Single-residue changes in a nanobody designed against TM_0983

The target was the bacterial putative sulfur carrier protein TM_0983.

Target sequence: MAKYQVTKTLDVRGEVCPVPDVETKRALQNMKPGEILEVWIDYPMSKERIPETVKKLGHEVLEIEEVGPSEWKIYIKVK

Starting nanobody, numbered sequentially along the chain: DVQLVESGGGLVQAGGSLRLSCAASGFTISDHFMYWGRQAPGKGREWVSGIDSGDGDTYYASSVKGRFTISRDNAKNTLYLQMNNLKPEDTALYYCATIKYSSGSILRPYHYWGQGTQVTVSS

Predicted complex (target, then binder):
Amino acid sequence: MAKYQVTKTLDVRGEVCPVPDVETKRALQNMKPGEILEVWIDYPMSKERIPETVKKLGHEVLEIEEVGPSEWKIYIKVK
Amino acid sequence: DVQLVESGGGLVQAGGSLRLSCAASGFTISDHFMYWGRQAPGKGREWVSGIDSGDGDTYYASSVKGRFTISRDNAKNTLYLQMNNLKPEDTALYYCATIKYSSGSILRPYHYWGQGTQVTVSS
Repeated sequence: MAKYQVTKTLDVRGEVCPVPDVETKRALQNMKPGEILEVWIDYPMSKERIPETVKKLGHEVLEIEEVGPSEWKIYIKVK
Repeated sequence: DVQLVESGGGLVQAGGSLRLSCAASGFTISDHFMYWGRQAPGKGREWVSGIDSGDGDTYYASSVKGRFTISRDNAKNTLYLQMNNLKPEDTALYYCATIKYSSGSILRPYHYWGQGTQVTVSS
């Protein structure tokens, strides 16, 4: 069973600053409160920048899941 | 149907200035992340500056911060790069670009680039 009921997935692996951050913001703009965005990253700085941006926008970071060497999923609940 | 056409490049002496333009068609630039990149001879592409959709937050690579200014004119659907205090290391083919998503349940960015405009900075 999936841990979260993900509404939208954004794959920004292979991207570097600022694209993962900017595209996460854009994806969140088009989502409704209560929906969950799953963001796939492989750029270590995004692991810190995306949560900072998400919190400043008033959304909630549910989890940062390490899924492999230098690969993470960030789960974001839209508020 | 997306088209990006850069202009304003040329030969300039170190310390000089240039203003690049990117005329966009087939989409509304304020709805997308828009950016400038560059490619010097024998090197890979380097990200230079970007402007976010909506309220237009701006981003700069450390090598150009304080010298370059990105802006846009939404009425003309045109992106700009004001380049001041140019250095020989700024010599490159400059291209504007945008990001679109693949269709489907997983959004993947797909980059569109123009053909570029050459900037050459002599010492």

All structures and effects on binding described here were computed, and none was measured experimentally.

In step 1, the model indicated that threonine in place of the binder's Ile106 left the interface about as strong as before. This CDR3 isoleucine lay against target Thr9 and Trp40, whereas threonine reached only Thr9. The Trp40 contact therefore seemed to contribute little. The starting design remained the reference, the best design so far, on which the next change was made.

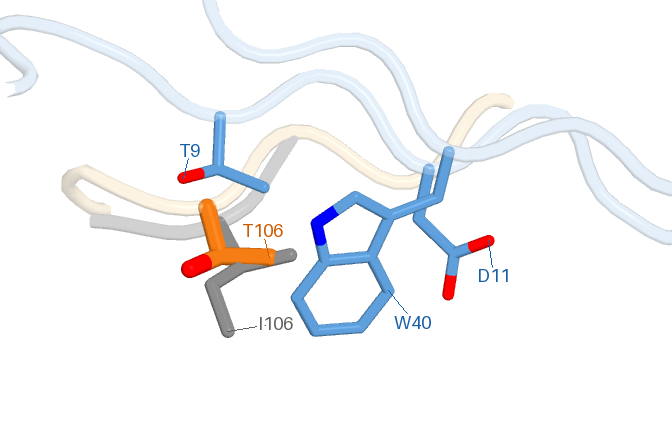
Threonine in place of Ile106, with the old side chain in gray, the new one in orange and target Thr9, Asp11 and Trp40 in blue. Each close-up shows one of several predicted models, with close polar atoms joined by dashes; the text counts only contacts that most of the models share.

In step 2, tyrosine in place of Pro109 in CDR3 was expected to weaken binding greatly. Proline had rested against target Glu15, but the variant could not be placed reliably on the target, so its contacts offered no explanation. A large aromatic ring may not have fitted here. The change was discarded.

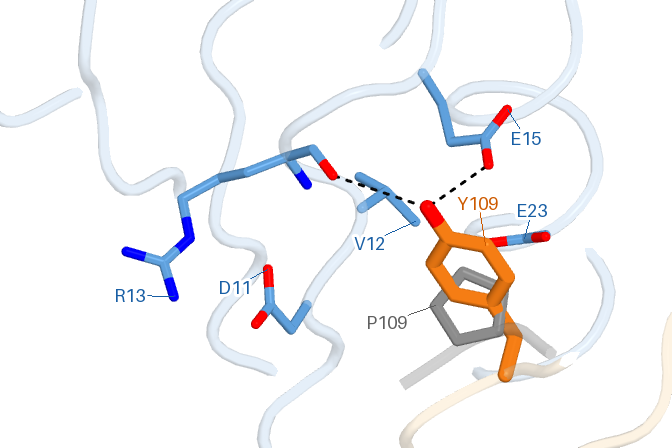
Tyrosine in place of Pro109, with target Asp11, Val12, Arg13, Glu15 and Glu23.

The step 3 variant, with valine in place of Gly54 in CDR2, was predicted to be a stronger binder than the reference. Glycine had made no consistent contact. Valine packed against target Lys25 and Gln29, and the neighboring binder residue Asp55 gained a salt bridge to Lys25. Although these target side chains end in polar groups, their carbon stems probably offered useful surface for a small hydrophobic residue. This variant became the reference.

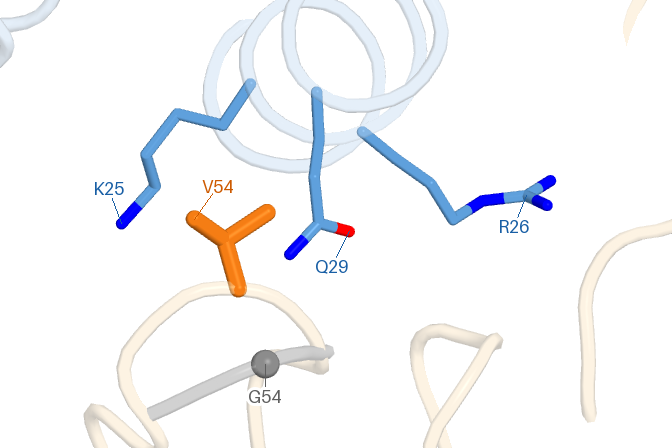
Valine in place of Gly54, with the old binder laid onto the new pose and target Lys25, Arg26 and Gln29 shown.

In step 4, the computed effect of histidine in place of Ile99 on binding was detrimental. Both residues at this CDR3 position touched target Val19 and Glu23, and histidine added a hydrogen bond to Glu23. However, binder Tyr101 lost contact with target Leu10, and binder Pro109 shifted from target Glu15 to Val12. The polar ring may have disturbed nearby packing by more than its hydrogen bond repaid. Isoleucine was retained.

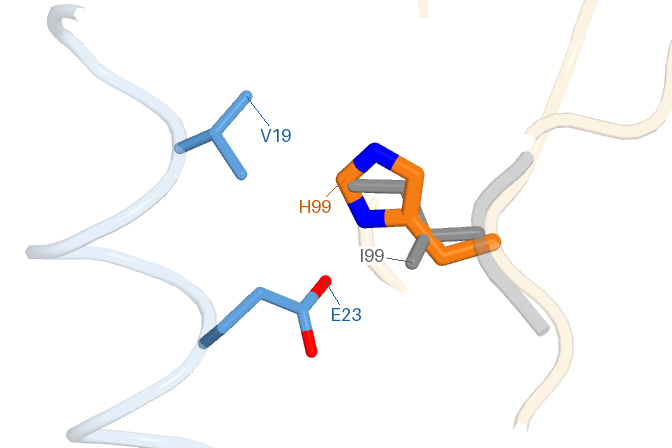
Histidine in place of Ile99, with target Val19 and Glu23.

In step 5, scoring arginine in place of Tyr101 in CDR3 suggested essentially unchanged binding. Tyrosine had contacted target Leu10 and Arg26 and formed a hydrogen bond with Glu23. Arginine kept only the Arg26 contact, bringing like charges together, while binder Pro109 gained contact with target Val12. The contacts did not explain why this cost so little, and the reference was kept.

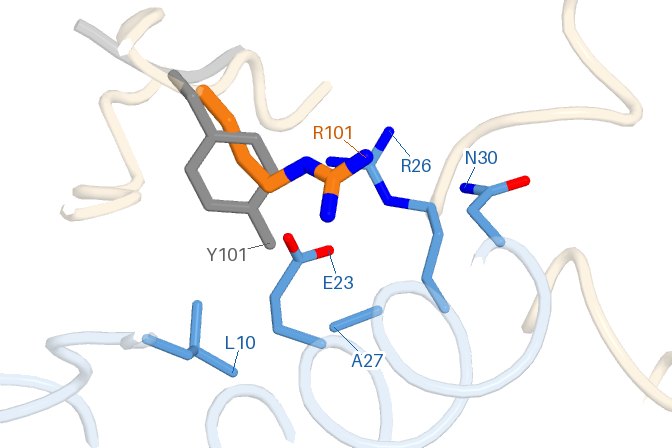
Arginine in place of Tyr101, with target Leu10, Glu23, Arg26, Ala27 and Asn30.

In step 6, the model indicated that tyrosine in place of His111 in CDR3 weakened the interface severely. Tyrosine preserved the hydrogen bond to target Glu15 and also packed against that residue, while binder Pro109 lost its own Glu15 contact. The larger ring may have crowded the loop, although the size of the penalty was not evident from the contacts. Histidine was retained.

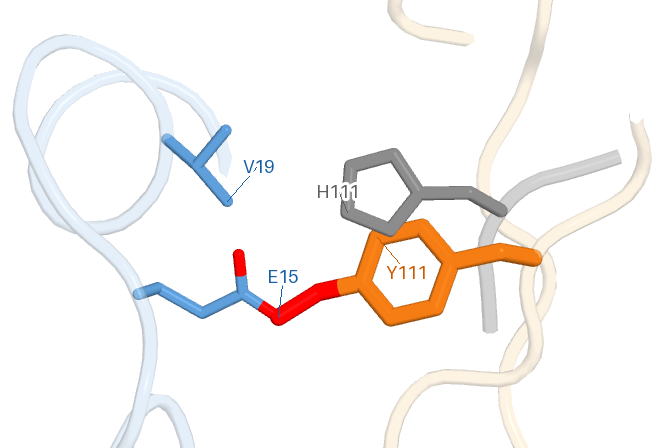
Tyrosine in place of His111, with target Glu15 and Val19.

In step 7, valine in place of Leu107 in CDR3 was expected to weaken binding. Both residues paired with a target strand through backbone hydrogen bonds to Thr9 and Asp11, and both touched Lys8 and Leu10. Binder Pro109 additionally reached target Val12. With no contact lost, the cause was uncertain, but the shorter valine may have filled the space less well. Leucine stayed.

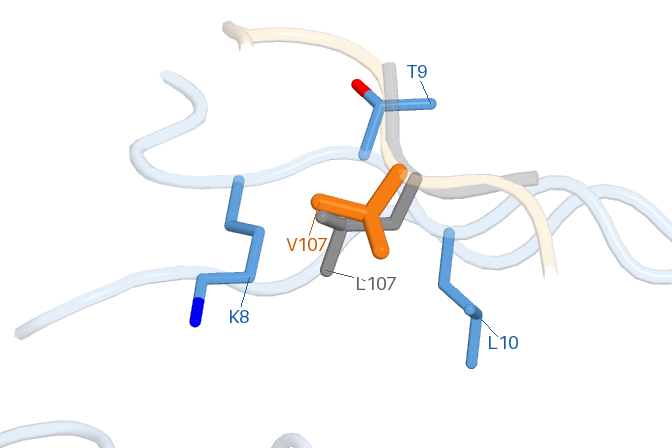
Valine in place of Leu107, with target Lys8, Thr9 and Leu10.

The step 8 variant, with tryptophan in place of Tyr59 in CDR2, was little different from the reference in predicted binding. Tyrosine had covered target Pro18 and Val22, whereas tryptophan touched only Pro18. The larger ring found no new partner and was not carried forward.

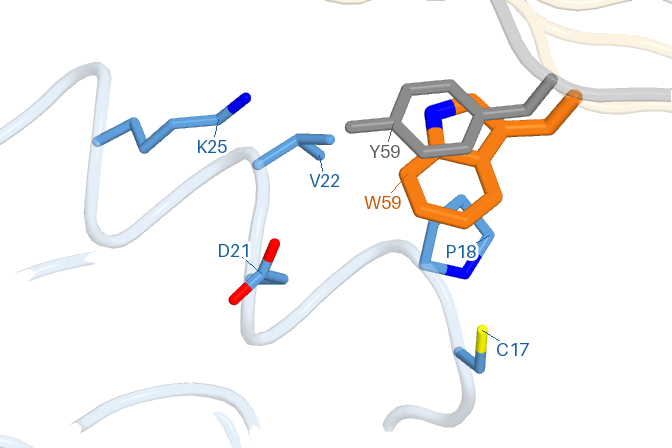
Tryptophan in place of Tyr59, with target Pro18, Asp21, Val22 and Lys25.

In step 9, the modelled effect of tryptophan in place of the binder's Tyr101 on binding was favorable. Tryptophan kept the contacts with target Leu10 and Arg26 and the hydrogen bond to Glu23, and extended to Ala27 on the helix. The indole probably covered more nonpolar surface than tyrosine or arginine while still supplying a hydrogen-bond donor. The design carrying Val54 and Trp101 became the reference.

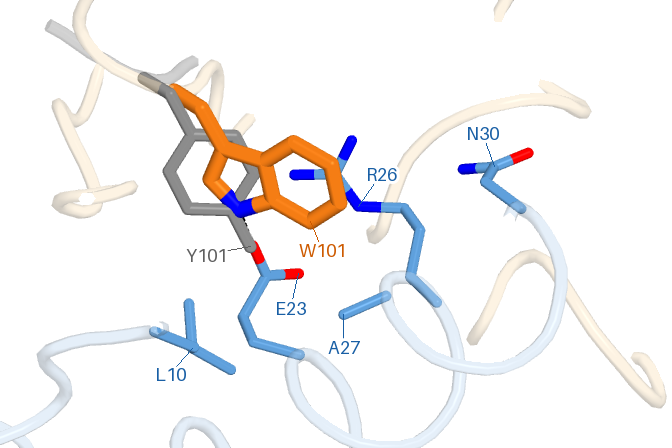
Tryptophan in place of Tyr101, with target Leu10, Glu23, Arg26, Ala27 and Asn30.

In step 10, scoring tyrosine in place of His32 in CDR1 suggested much the same binding. Histidine only grazed target Arg26, whereas tyrosine lay against it. Further packing on an arginine already engaged by binder Trp101 apparently added little, and histidine was kept.

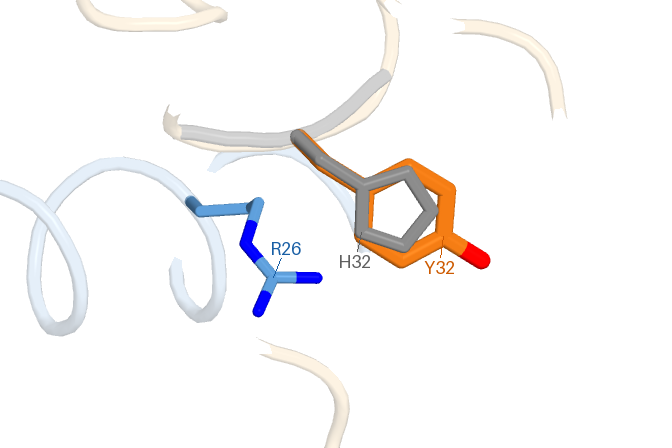
Tyrosine in place of His32, with target Arg26.

In step 11, asparagine in place of Asp55 in CDR2 left the strength of the modelled interface largely intact. The salt bridge to target Lys25 gave way to a marginal contact, but binder Tyr59 gained a hydrogen bond to that lysine. This bond, together with binder Asp52 and Asp57, may have made the lost charge dispensable. The reference was unchanged.

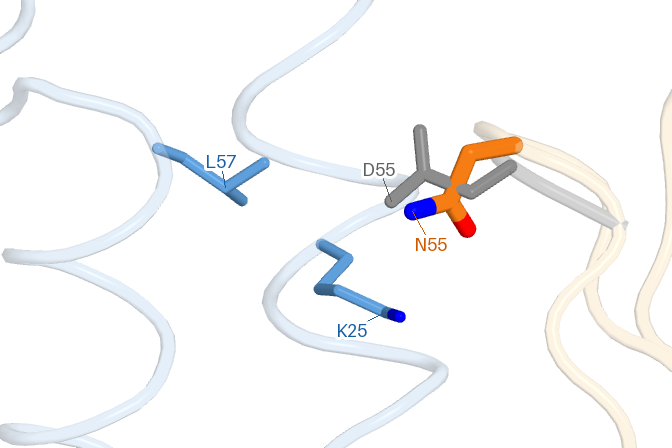
Asparagine in place of Asp55, with target Lys25 and Leu57.

In step 12, lysine in place of the binder's Pro109 was expected to weaken binding sharply. Lysine kept the packing against target Glu15, formed a salt bridge with it and donated a hydrogen bond to the backbone of target Arg13. Binder Val54 and Trp101 gained packing against target Arg26 and Glu23, respectively, and binder Ser105 formed a backbone hydrogen bond with target Thr9. These gains did not explain the result. Stripping water from a charged amine may have cost more than the new interactions returned. The change was discarded.

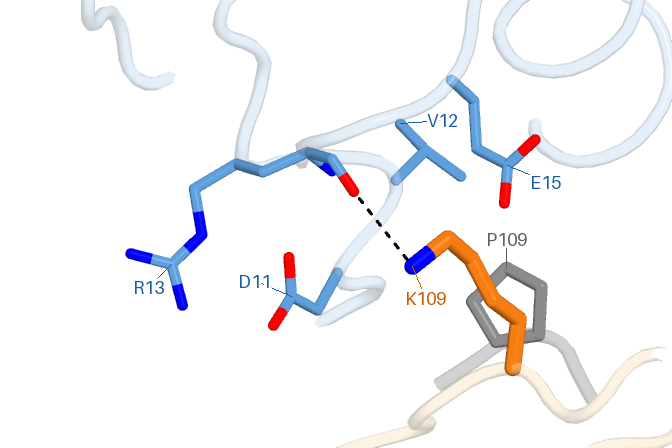
Lysine in place of Pro109, with target Asp11, Val12, Arg13 and Glu15.

The step 13 variant, with tyrosine in place of Asp52 in CDR2, was predicted to bind about as well as the reference. Aspartate had touched target Val22 and formed a salt bridge with Lys25. Tyrosine lay across Val22, Lys25 and Arg26 and formed a hydrogen bond with Gln29. Target Lys25 also gained a hydrogen bond from binder Tyr59 but lost contact with binder Val54. Gains and losses appeared to cancel, and aspartate was retained.

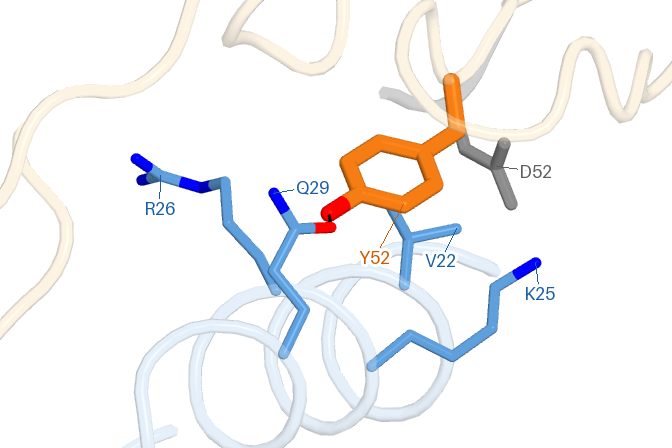
Tyrosine in place of Asp52, with target Val22, Lys25, Arg26 and Gln29.

In step 14, the computed effect of leucine in place of the binder's Pro109 on binding was favorable. Where proline had touched only target Glu15, leucine also reached Val12 and Glu23. Binder Ser105 gained a backbone hydrogen bond to target Thr9, but this had also appeared with lysine and was unlikely to be the whole explanation. The site seemed to prefer an uncharged aliphatic side chain, longer than proline but less bulky than tyrosine. Leu109 joined Val54 and Trp101 in the reference.

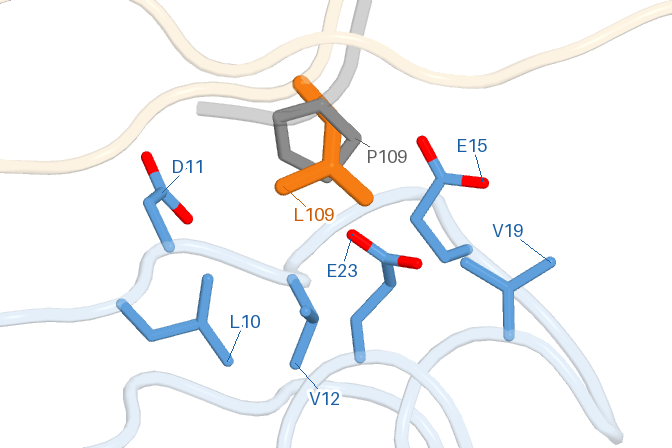
Leucine in place of Pro109, with target Val12, Glu15, Val19 and Glu23.

In step 15, scoring leucine in place of the binder's Tyr59 suggested no appreciable difference in binding. Like tryptophan earlier, leucine kept the contact with target Pro18 and lost that with Val22. Nonpolar cover for Pro18 thus seemed sufficient, with or without an aromatic ring. Tyrosine stayed.

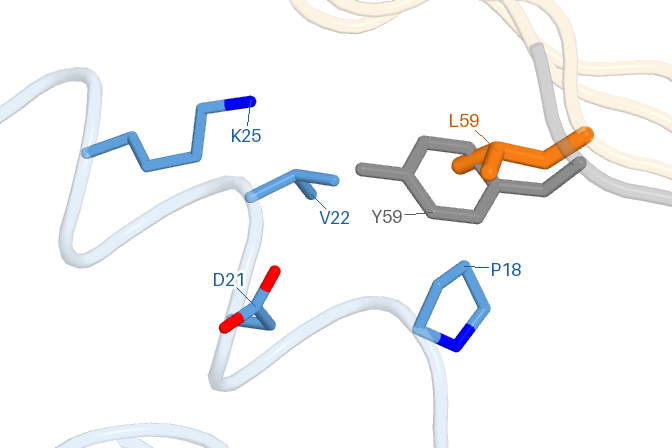
Leucine in place of Tyr59, with target Pro18, Asp21, Val22 and Lys25.

In step 16, the model indicated that proline in place of Ser105 in CDR3 left the interface about equally strong. The backbone hydrogen bond to target Thr9 persisted. Because proline has no amide hydrogen, this bond presumably used the binder's carbonyl oxygen and depended little on the side chain. Serine was kept.

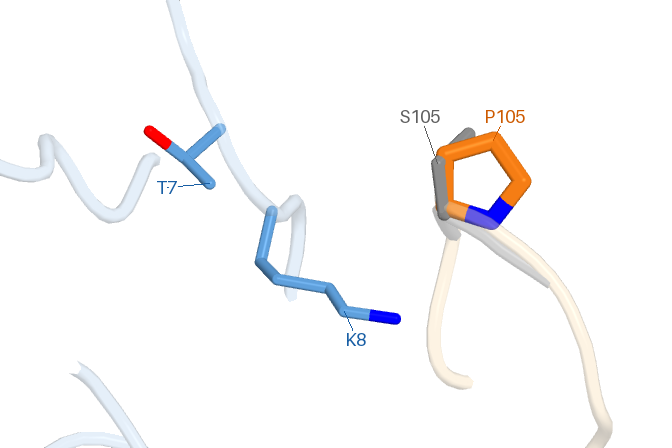
Proline in place of Ser105, with target Thr7 and Lys8.

In step 17, threonine in place of the binder's His32 was expected to leave binding much as it was. Both residues made only glancing contact with target Arg26. Together with the tyrosine result, this suggested that the position contributed little, and the change was not adopted.

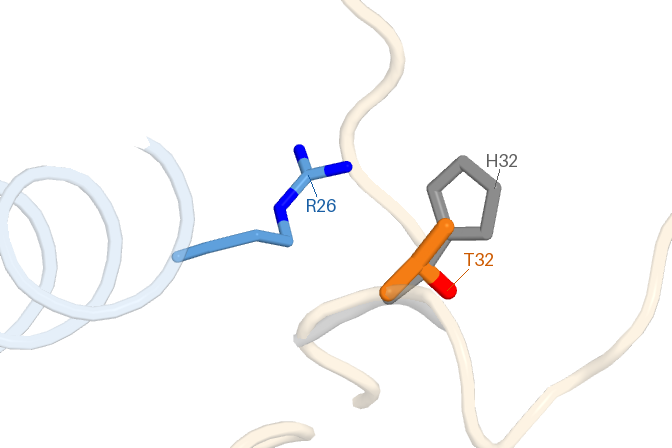
Threonine in place of His32, with target Arg26.

The best design overall was that of step 14, with valine in place of Gly54, tryptophan in place of Tyr101 and leucine in place of Pro109. It was predicted to bind far better than the starting nanobody, and its interface was modelled with confidence.

Final nanobody sequence: DVQLVESGGGLVQAGGSLRLSCAASGFTISDHFMYWGRQAPGKGREWVSGIDSVDGDTYYASSVKGRFTISRDNAKNTLYLQMNNLKPEDTALYYCATIKWSSGSILRLYHYWGQGTQVTVSS

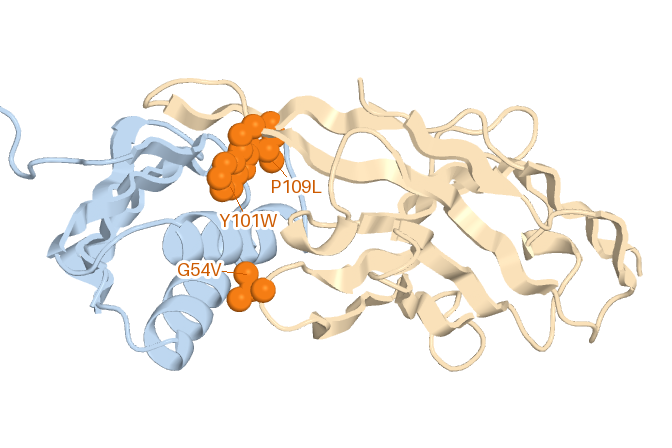
The whole final complex, with the target in pale blue, the binder in pale orange and the side chains of Val54, Trp101 and Leu109 as orange spheres.

Taken together, the predictions favored a CDR3 whose backbone, at positions 105 and 107, paired with the target strand at Thr9 and Asp11, with binder Arg108 forming a salt bridge to Asp11. The preferred binder side chains were isoleucine at 99 against target Val19, tryptophan at 101 against Glu23, Arg26 and Ala27, leucine at 107 against Lys8 and Leu10, leucine at 109 among Val12, Glu15 and Glu23, and histidine at 111 bonded to Glu15. In CDR2, they favored a small hydrophobic residue at 54 against target Lys25 and Gln29. Binder aspartates surrounded Lys25, although those at 52 and 55 were individually replaceable. Binder Phe33 and Trp47, which were not varied, joined Tyr59 in covering target Pro18.

Binder positions 32, 59, 105 and 106 tolerated the alternatives tried. The predictions argued against histidine at 99, the shorter valine at 107 and, most strongly, tyrosine or lysine at 109 and tyrosine at 111. On this charged surface they favored well-fitted nonpolar packing that preserved existing polar bonds, while an added hydrogen bond or salt bridge was not in itself a reliable gain.